# Shaping a minibinder against a bacterial phosphoribosyl transferase

Let's begin with the surface our binder covers on its target, a bacterial phosphoribosyl transferase. There is a nonpolar patch built largely from strands, a glutamate-bearing loop beside it, and a helix offering leucines and a glutamine.

Here is the target: MLFRNRSDAGRLLAGALEDYKDQPDVLVLALPRGGVPVAYEVARALNVPLDIFLVRKLGVPGHEEVAMGAIASGGIRLLNDDLVRQLNISREAIESVAAREEQELERRERLYHGDKPAPNVRGRSVIVVDDGLATGSTMKVALAALREQQPAKLIVAVPVAPPDTCESLRQDADDVLCAVTPEPFMAVGAWYQSFEQTTDDEVRDLIQRAA

And here is the starting binder, 64 residues long: MSKDEKFIEALQPWIDPDAEDEDDDLTDEERRQRAYRLVLFIMRRMGLEPSEAAKAMLRKILGL

Here is the predicted structure of the unmutated complex.
């Protein structure tokens, strides 16, 4: 058992990121919900801003297990044009799925930090934080979405992930920090003594405290 | 790494084998098999004949 809880994991992770301390171009982005307590401790220790980054996948109609794209904070929309073309997915079907997912994304944005605008990542060193990675699929989608906004550098930082996942992410980010890379991995929660679901109230509280 | 394997690797973030369609009554296994066939179909339409290595990668991603 490696970490007491997400806050403890975040404090350990921050120690490995001290080169980013007090850097004016650095921004910490949390993948909610579980990433927020980890990212809070990182941002606090480094004395840099904290925000959230929401990503929602756009499922292929009738085949939700495959995404034809994603939407993310800041009005970002990604489409896999080859997939859309090969499956003859109509513009109307795409807009229908996107509209539904955009409504849910907007609801979560307001829930977590009201009318606060999406973070400006252009030209910044962005540290993207989660509580751990299994396949890394959500992190990879988040990185693809963030690339659209032209950050200067994308850094992945997580307390725990499989070695293969960490190595794979080097194709998507400029730097990857996985504090612990166990084999066998099992699941993210297996590496925490306390891993209760992070609540919406906790997310709001932490984001407000970091402001 | 071959072109078909690179395609599977690039597609991996966009596959969610546990996503559910509210209008179907398929089992998890049936959804995973449907996703497997869909990805192979897309690859063939793109002119990427899937190798056995690529198929094995896809099965692993889907938990098959």
């Amino acid at each position: 058992m490696l970490f007491r809880n997400r806050s403890d994991a975040g404090r350990l992770l921050a120690g490995a990121l001290e080169d980013y301390k007090d850097q004016p171009d650095v921004l910490v982005l949390a993948l909610p919900r579980g990433g927020v307590p980890v990212a809070y401790e990182v941002a606090r220790a480094l004395n840099v801003p904290l925000d959230i980054f929401l990503v929602r996948k756009l499922g292929v109609p009738g085949h939700e297990e495959v995404a034809m794209g994603a939407i993310a904070s800041g009005g970002i929309r990604l489409l896999n044009d080859d997939l859309v073309r090969q499956l003859n997915i109509s513009r109307e079907a795409i807009e229908s799925v996107a509209a539904r997912e955009e409504q849910e994304l907007e609801r979560r944005e307001r829930l977590y930090h009201g009318d606060k605008p999406a973070p400006n990542v252009r030209g910044r060193s962005v540290i993207v934080v989660d509580d751990g990675l299994a396949t890394g699929s959500t992190m990879k989608v988040a990185l693809a979405a963030l690339r659209e906004q032209q950050p200067a550098k994308l850094i992945v930082a997580v307390p725990v992930a499989p070695p293969d996942t960490c190595e794979s992410l080097r194709q998507d980010a400029d730097d990857v920090l996985c504090a612990v890379t166990p084999e066998p991995f099992m699941a993210v929660g297996a590496w925490y003594q306390s891993f209760e679901q992070t609540t919406d109230d906790e997310v709001r509280d932490l984001i407000q405290r970091a402001a | 790494m071959s072109k078909d394997e690179k395609f599977i690797e690039a597609l991996q973030p966009w596959i969610d084998p546990d996503a559910e369609d509210e209008d179907d009554d398929l089992t998890d296994e049936e959804r995973r098999q449907r996703a497997y066939r869909l990805v192979l179909f897309i690859m063939r339409r793109m002119g990427l004949e899937p190798s056995e290595a690529a198929k094995a990668m896809l099965r692993k991603i889907l938990g098959l």

Every structure and binding effect I describe is computed rather than measured. Each round makes substitutions in the binder, starting from the best design so far, and only improvements are carried forward.

## Round 1: W14V

W14, in the binder's first helix, rests against target A67, G69, A70, L78 and V141, and shares a backbone hydrogen bond with A67. In the W14V mutant, predicted binding is greatly diminished. No reliable bound arrangement emerges, probably because valine covers too little of this nonpolar patch.

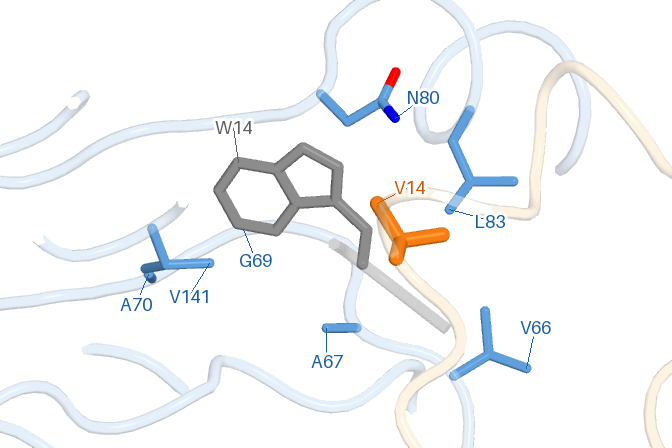
W14V, with the old side chain gray, the new one orange, and target residues including A67, G69 and V141 blue. Here and below, any dashes link polar atoms that lie close in one sampled model; a bond that most other predictions lack is treated as absent in the text.

## Round 2: R37E

R37, in the second helix, has no lasting contact with the target. The R37E variant's predicted grip is tighter than before, so we keep it. Glutamate makes no lasting contact either, while binder E9 loses a hydrogen bond to target Q171 and binder R34 a salt bridge to target E65. The contacts don't explain this gain.

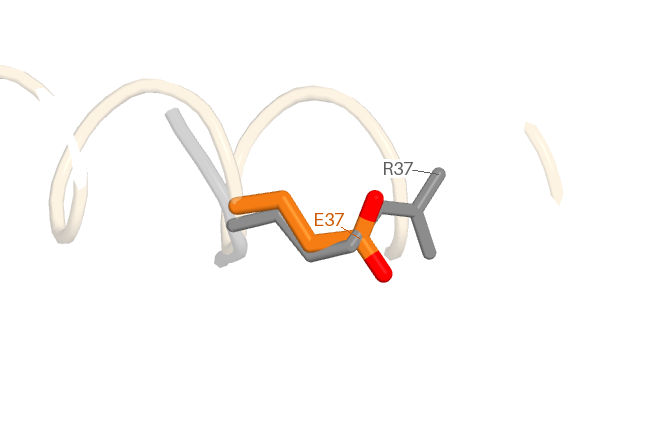
R37E, with no target residue near enough to draw.

## Round 3: W14I

Now isoleucine replaces the tryptophan lying on target A67, G69, A70 and V141. If I had to sum up the prediction for W14I, it'd be "much worse." The binder finds no convincing placement, suggesting that a nonpolar side chain also needs the right size and shape here.

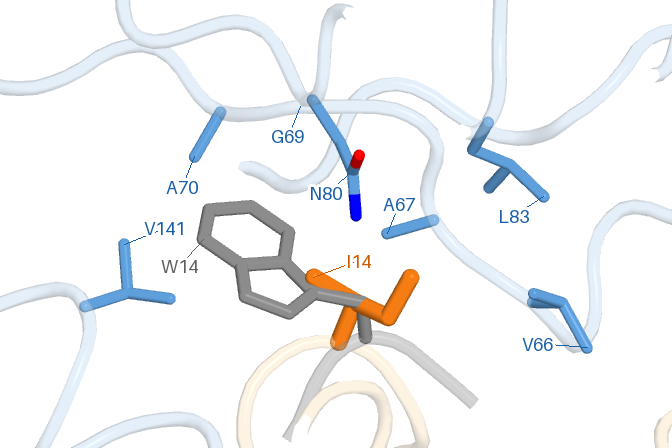
W14I near target A67, G69, A70 and V141.

## Round 4: R45F

R45, in the second helix, leans on target Q86 and hydrogen-bonds to its backbone. Once R45F is in place, the binder is predicted to bind far more loosely. Its position becomes uncertain, perhaps because phenylalanine's side chain cannot donate that hydrogen bond.

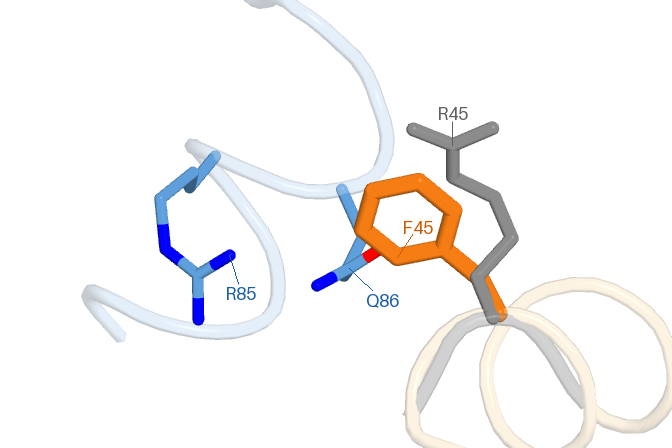
R45F laid onto the earlier design's pose, beside target R85 and Q86.

## Round 5: A19D

A19, in the binder's loop, touches target E64. Grafting A19D onto the best design so far loosens its predicted grip. The aspartate hydrogen-bonds to target T138, and binder D16 trades its backbone bond with target E65 for a bond to target T135. A negative charge may push the binder's loop away from the glutamates.

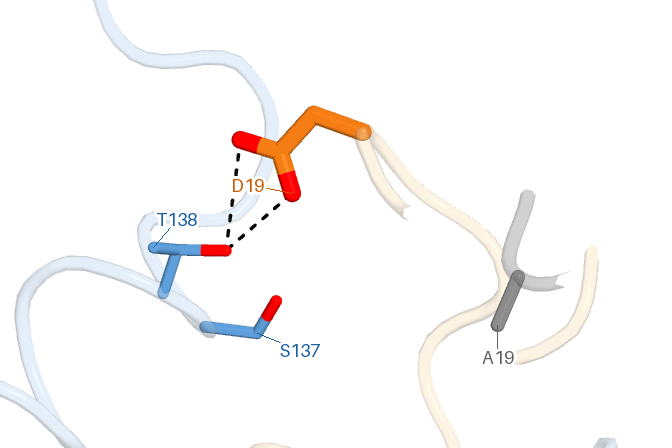
A19D near target S137 and T138, with the old binder laid onto the new pose.

## Round 6: I15E

Loop residue I15 only grazes target K57, E65 and S137. In the I15E mutant, modelled binding is sharply diminished. There is no trustworthy complex to inspect, but isoleucine may help shape the loop next to binder W14.

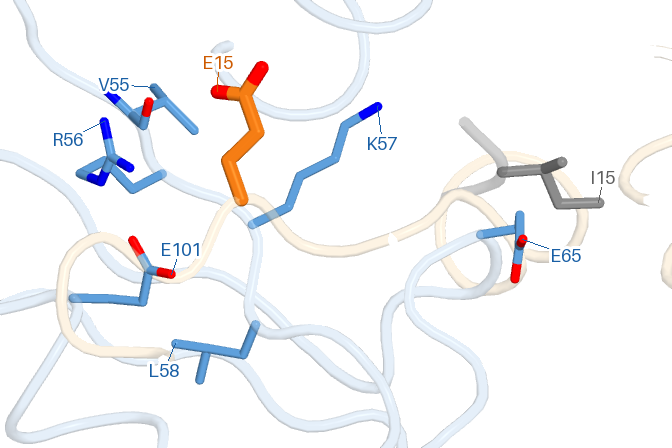
I15E laid onto the earlier design's pose, near target R56, K57 and E65.

## Round 7: I42V and M57R

I42, in the second helix, sits against target L83, Q86 and L87; M57, in the third, has no consistent target partner. This variant's computed grip is tighter than before, and both substitutions stay. Valine keeps the same partners, arginine gains none, and binder L11 now reaches target L83. The smaller valine might let the helices settle together, though this round cannot separate the two changes.

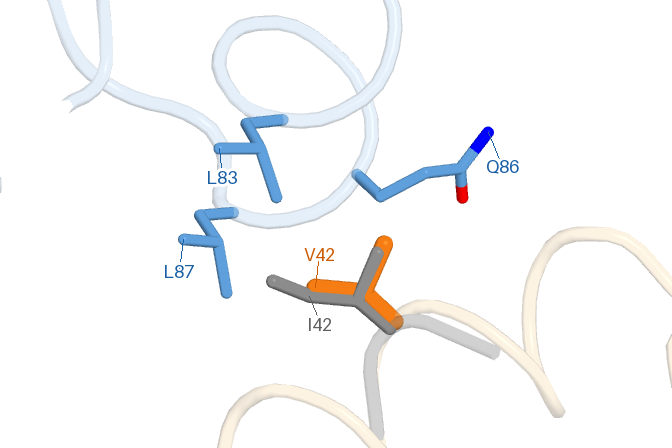
I42V beside target L83, Q86 and L87.

## Round 8: W14F and V42I

Phenylalanine replaces W14 on the nonpolar patch, while V42, against target L83, Q86 and L87, returns to isoleucine. My summary of this prediction would be "far worse." No dependable pose appears. A smaller ring, the restored bulk at 42, or both could be responsible.

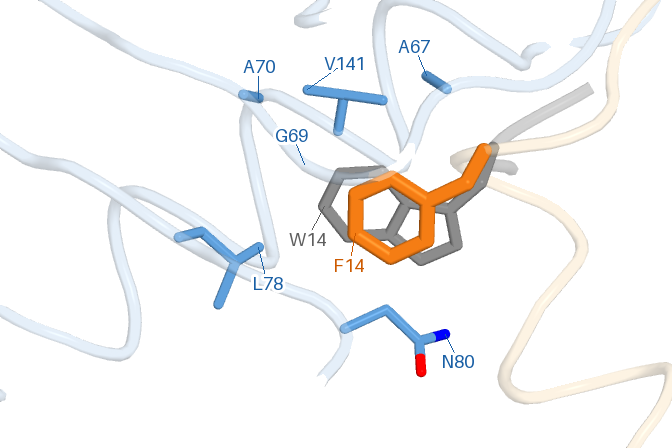
W14F near target A67, G69, L78 and V141.

## Round 9: I15F

We return to I15 and its faint contact with target K57, E65 and S137. With I15F in place, the binder is expected to hold on much more loosely. Phenylalanine touches target V66 and makes a backbone hydrogen bond to target K57, while binder R31 leaves target E65. The added contacts don't explain the loss; again, the loop may depend on isoleucine's shape.

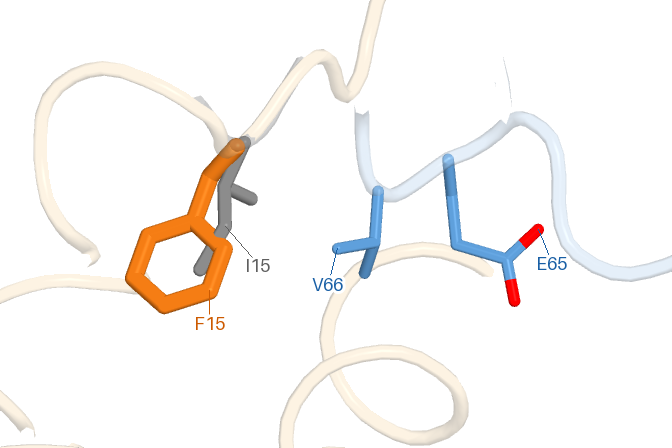
I15F beside target E65 and V66.

## Round 10: D21S

D21, in the binder's loop, lies against target E64, putting two negative charges together. Grafting D21S onto the best design so far improves its predicted grip, and we carry it forward. Serine hardly meets that glutamate, so the likely benefit is relief from repulsion.

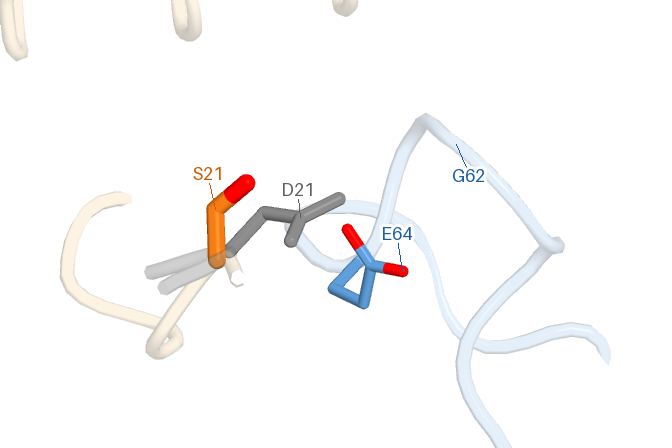
D21S near target G62 and E64.

## Round 11: W14F

This time W14F comes alone, replacing the ring that spans target A67, G69, A70, L78 and V141. The mutant's predicted binding is diminished. Phenylalanine preserves the backbone bond but loses target A70 and L78. Tryptophan's double ring apparently covers the patch as none of the smaller replacements can.

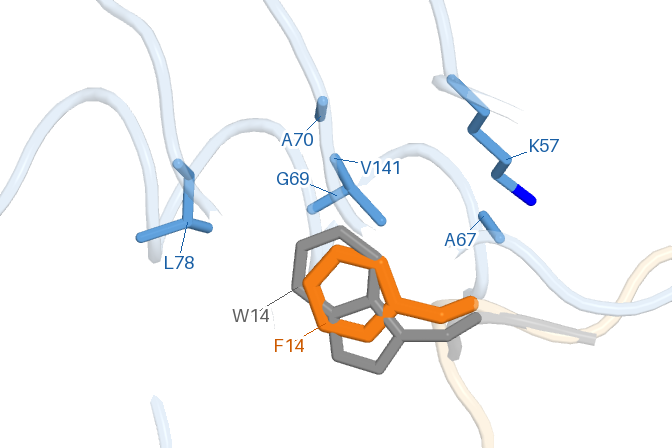
W14F among target A67, G69, A70, L78 and V141.

## Round 12: A19G

Glycine removes the methyl group of A19, which rests on target E64. The A19G variant's modelled grip is looser than before. That contact disappears, although binder Q12 gains a hydrogen bond to target K140 and binder R34 a salt bridge to target E65. Lost packing and a floppier loop are plausible causes.

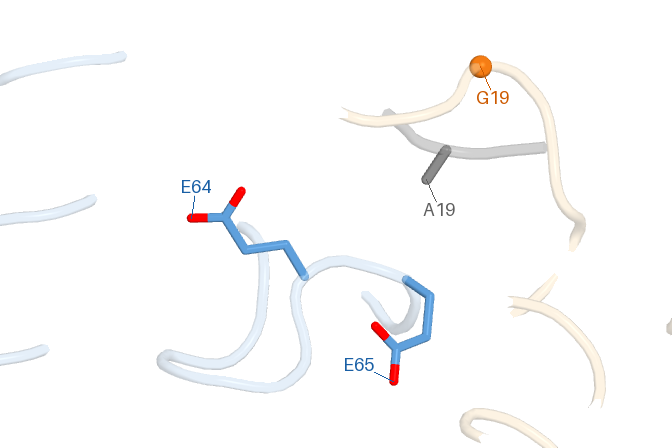
A19G beside target E64 and E65.

## Round 13: P17H and L38S

Loop residue P17 brushes target E65, while L38, in the second helix, nestles against target H63 and L87. In brief, the computed verdict on this pair is "much worse." Histidine skims target T135; serine hydrogen-bonds to target H63 and E65 but gives up L87. Binder R34 also loses target G62 and H63. Either lost nonpolar packing or lost proline stiffness could contribute.

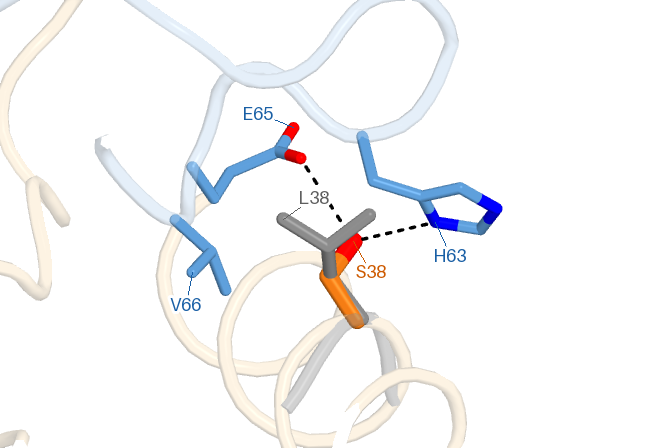
L38S near target H63, E65 and V66, with the old binder laid onto the new pose.

## Round 14: A19P

Next, proline takes the place of A19 against target E64. Once A19P is introduced, the binder is predicted to bind far more loosely. Proline touches both target E64 and E65, and binder A35 also meets E65, so contacts alone don't explain it. Proline's constrained backbone may suit this loop poorly.

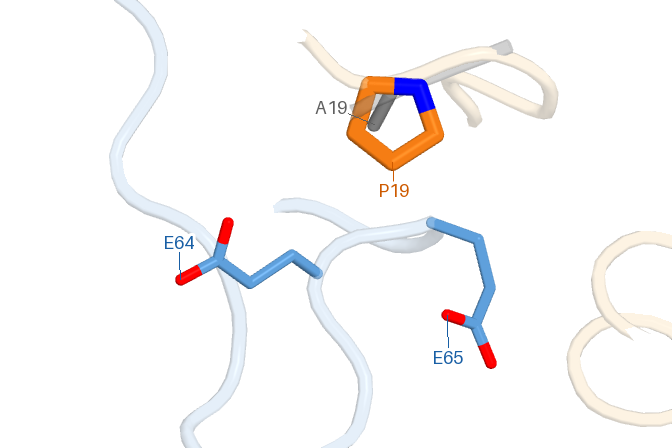
A19P beside target E64 and E65.

## Round 15: A19H

Histidine offers a larger, polar ring where A19 meets target E64. Grafting A19H onto the best design so far greatly loosens its expected grip. Histidine contacts target E64 and E65, while binder R34 exchanges packing on target H63 for a salt bridge with E65. Taken together, the substitutions here suggest a need for something small and uncharged, with ordinary backbone flexibility.

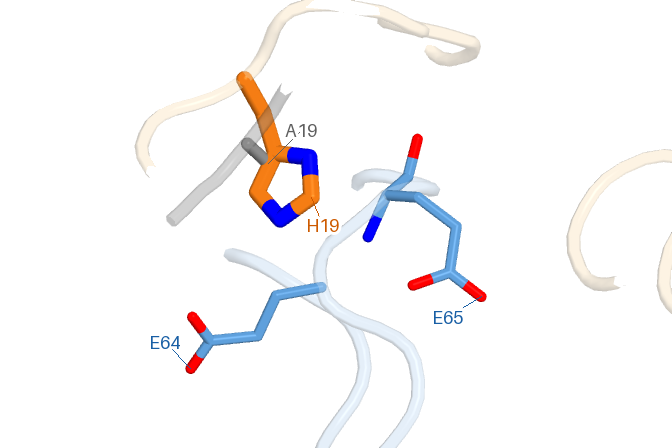
A19H beside target E64 and E65.

## Round 16: P13S

P13, in the first helix, presses on target S137 and K140, and its backbone hydrogen-bonds to target K57. In the P13S mutant, computed binding is severely diminished. Serine still touches target K140, but its backbone bond goes to target S137 instead. Proline's rigid ring probably helps seat this stretch, including neighbouring W14.

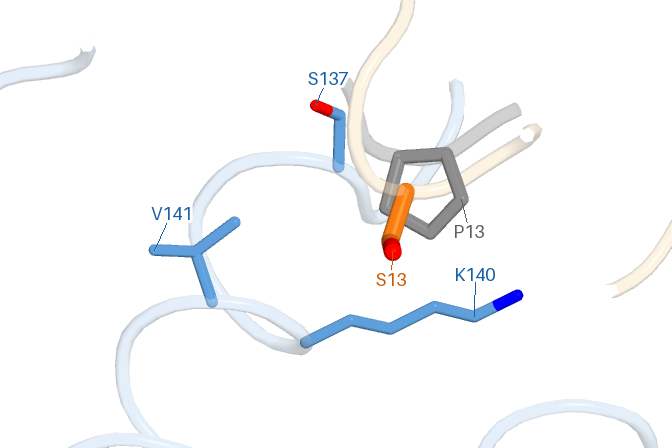
P13S near target S137, K140 and V141.

## Round 17: D16K and L38T

Loop residue D16 pairs backbone to backbone with target E65, and L38 touches target H63 and L87. This variant's predicted grip is far looser than before. Lysine keeps the backbone bond and meets target K57, a like charge. Threonine hydrogen-bonds to target E65, but both it and binder F41 lose target L87. That echoes round 13, though neither round isolates position 38.

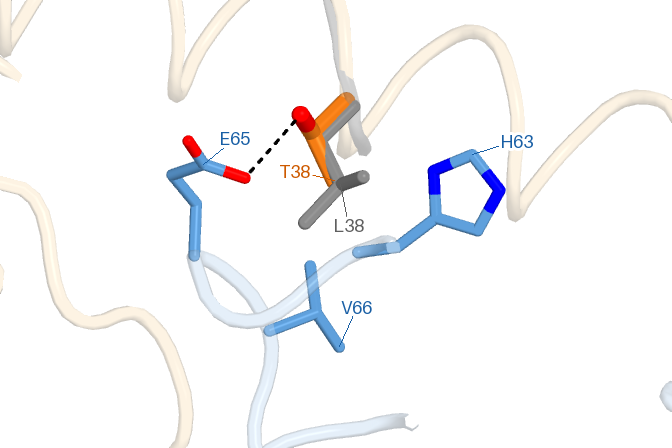
L38T near target H63, E65 and V66, with the old binder laid onto the new pose.

## Round 18: Q12E and R57M

Q12, in the first helix, lightly brushes target T135, S137 and K140, while R57 has no stable target contact. If I had to sum up this prediction in a word, it'd be "neutral," so neither substitution is kept. Glutamate just grazes target S137, and methionine finds no partner. This hints that valine drove the gain in round 7, although the present changes could be cancelling each other.

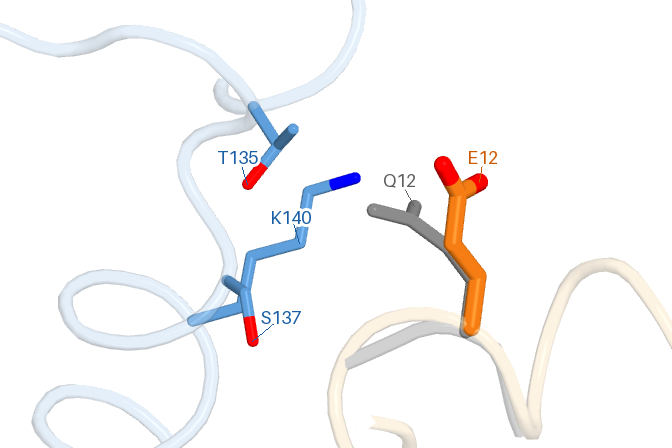
Q12E near target T135, S137 and K140.

## What this target wants

The best design overall carries D21S, R37E, I42V and M57R, and is predicted to bind far better than the starting one.

Here is its sequence: MSKDEKFIEALQPWIDPDAESEDDDLTDEERRQRAYELVLFVMRRMGLEPSEAAKARLRKILGL

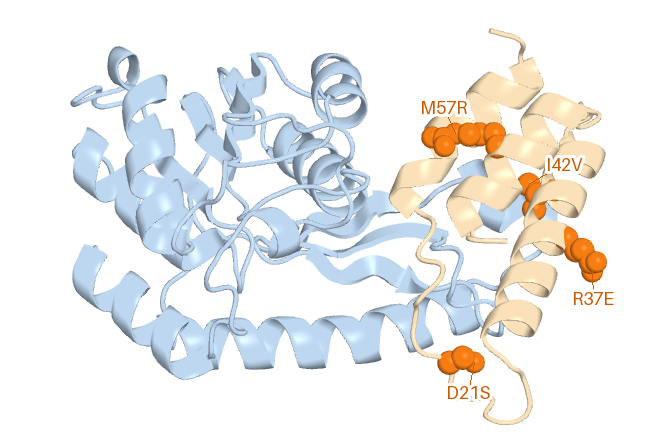
The final complex, with the target pale blue, the binder pale orange, and side chains that differ from the start as orange spheres.

The predictions favor tryptophan at binder position 14, covering the nonpolar patch, flanked by proline at 13 and isoleucine at 15. Along the target's acidic loop, they favor backbone pairing from binder D16, alanine at 19, and neutral serine at 21.

On the binder's second helix, the preferred design sets nonpolar L38, F41, V42 and M46 against the target helix bearing L83, Q86 and L87. Binder arginines 34 and 45 hydrogen-bond to the target's backbone on either side. Glutamate is favored at 37, for reasons the contacts don't reveal.

Finally, the predictions argue against shrinking the tryptophan, swapping binder R45 for phenylalanine, placing acidic side chains next to target E64, and, more tentatively, making position 38 small and polar. Extra contacts alone are a poor guide, since several variants gain them while their predicted binding falls.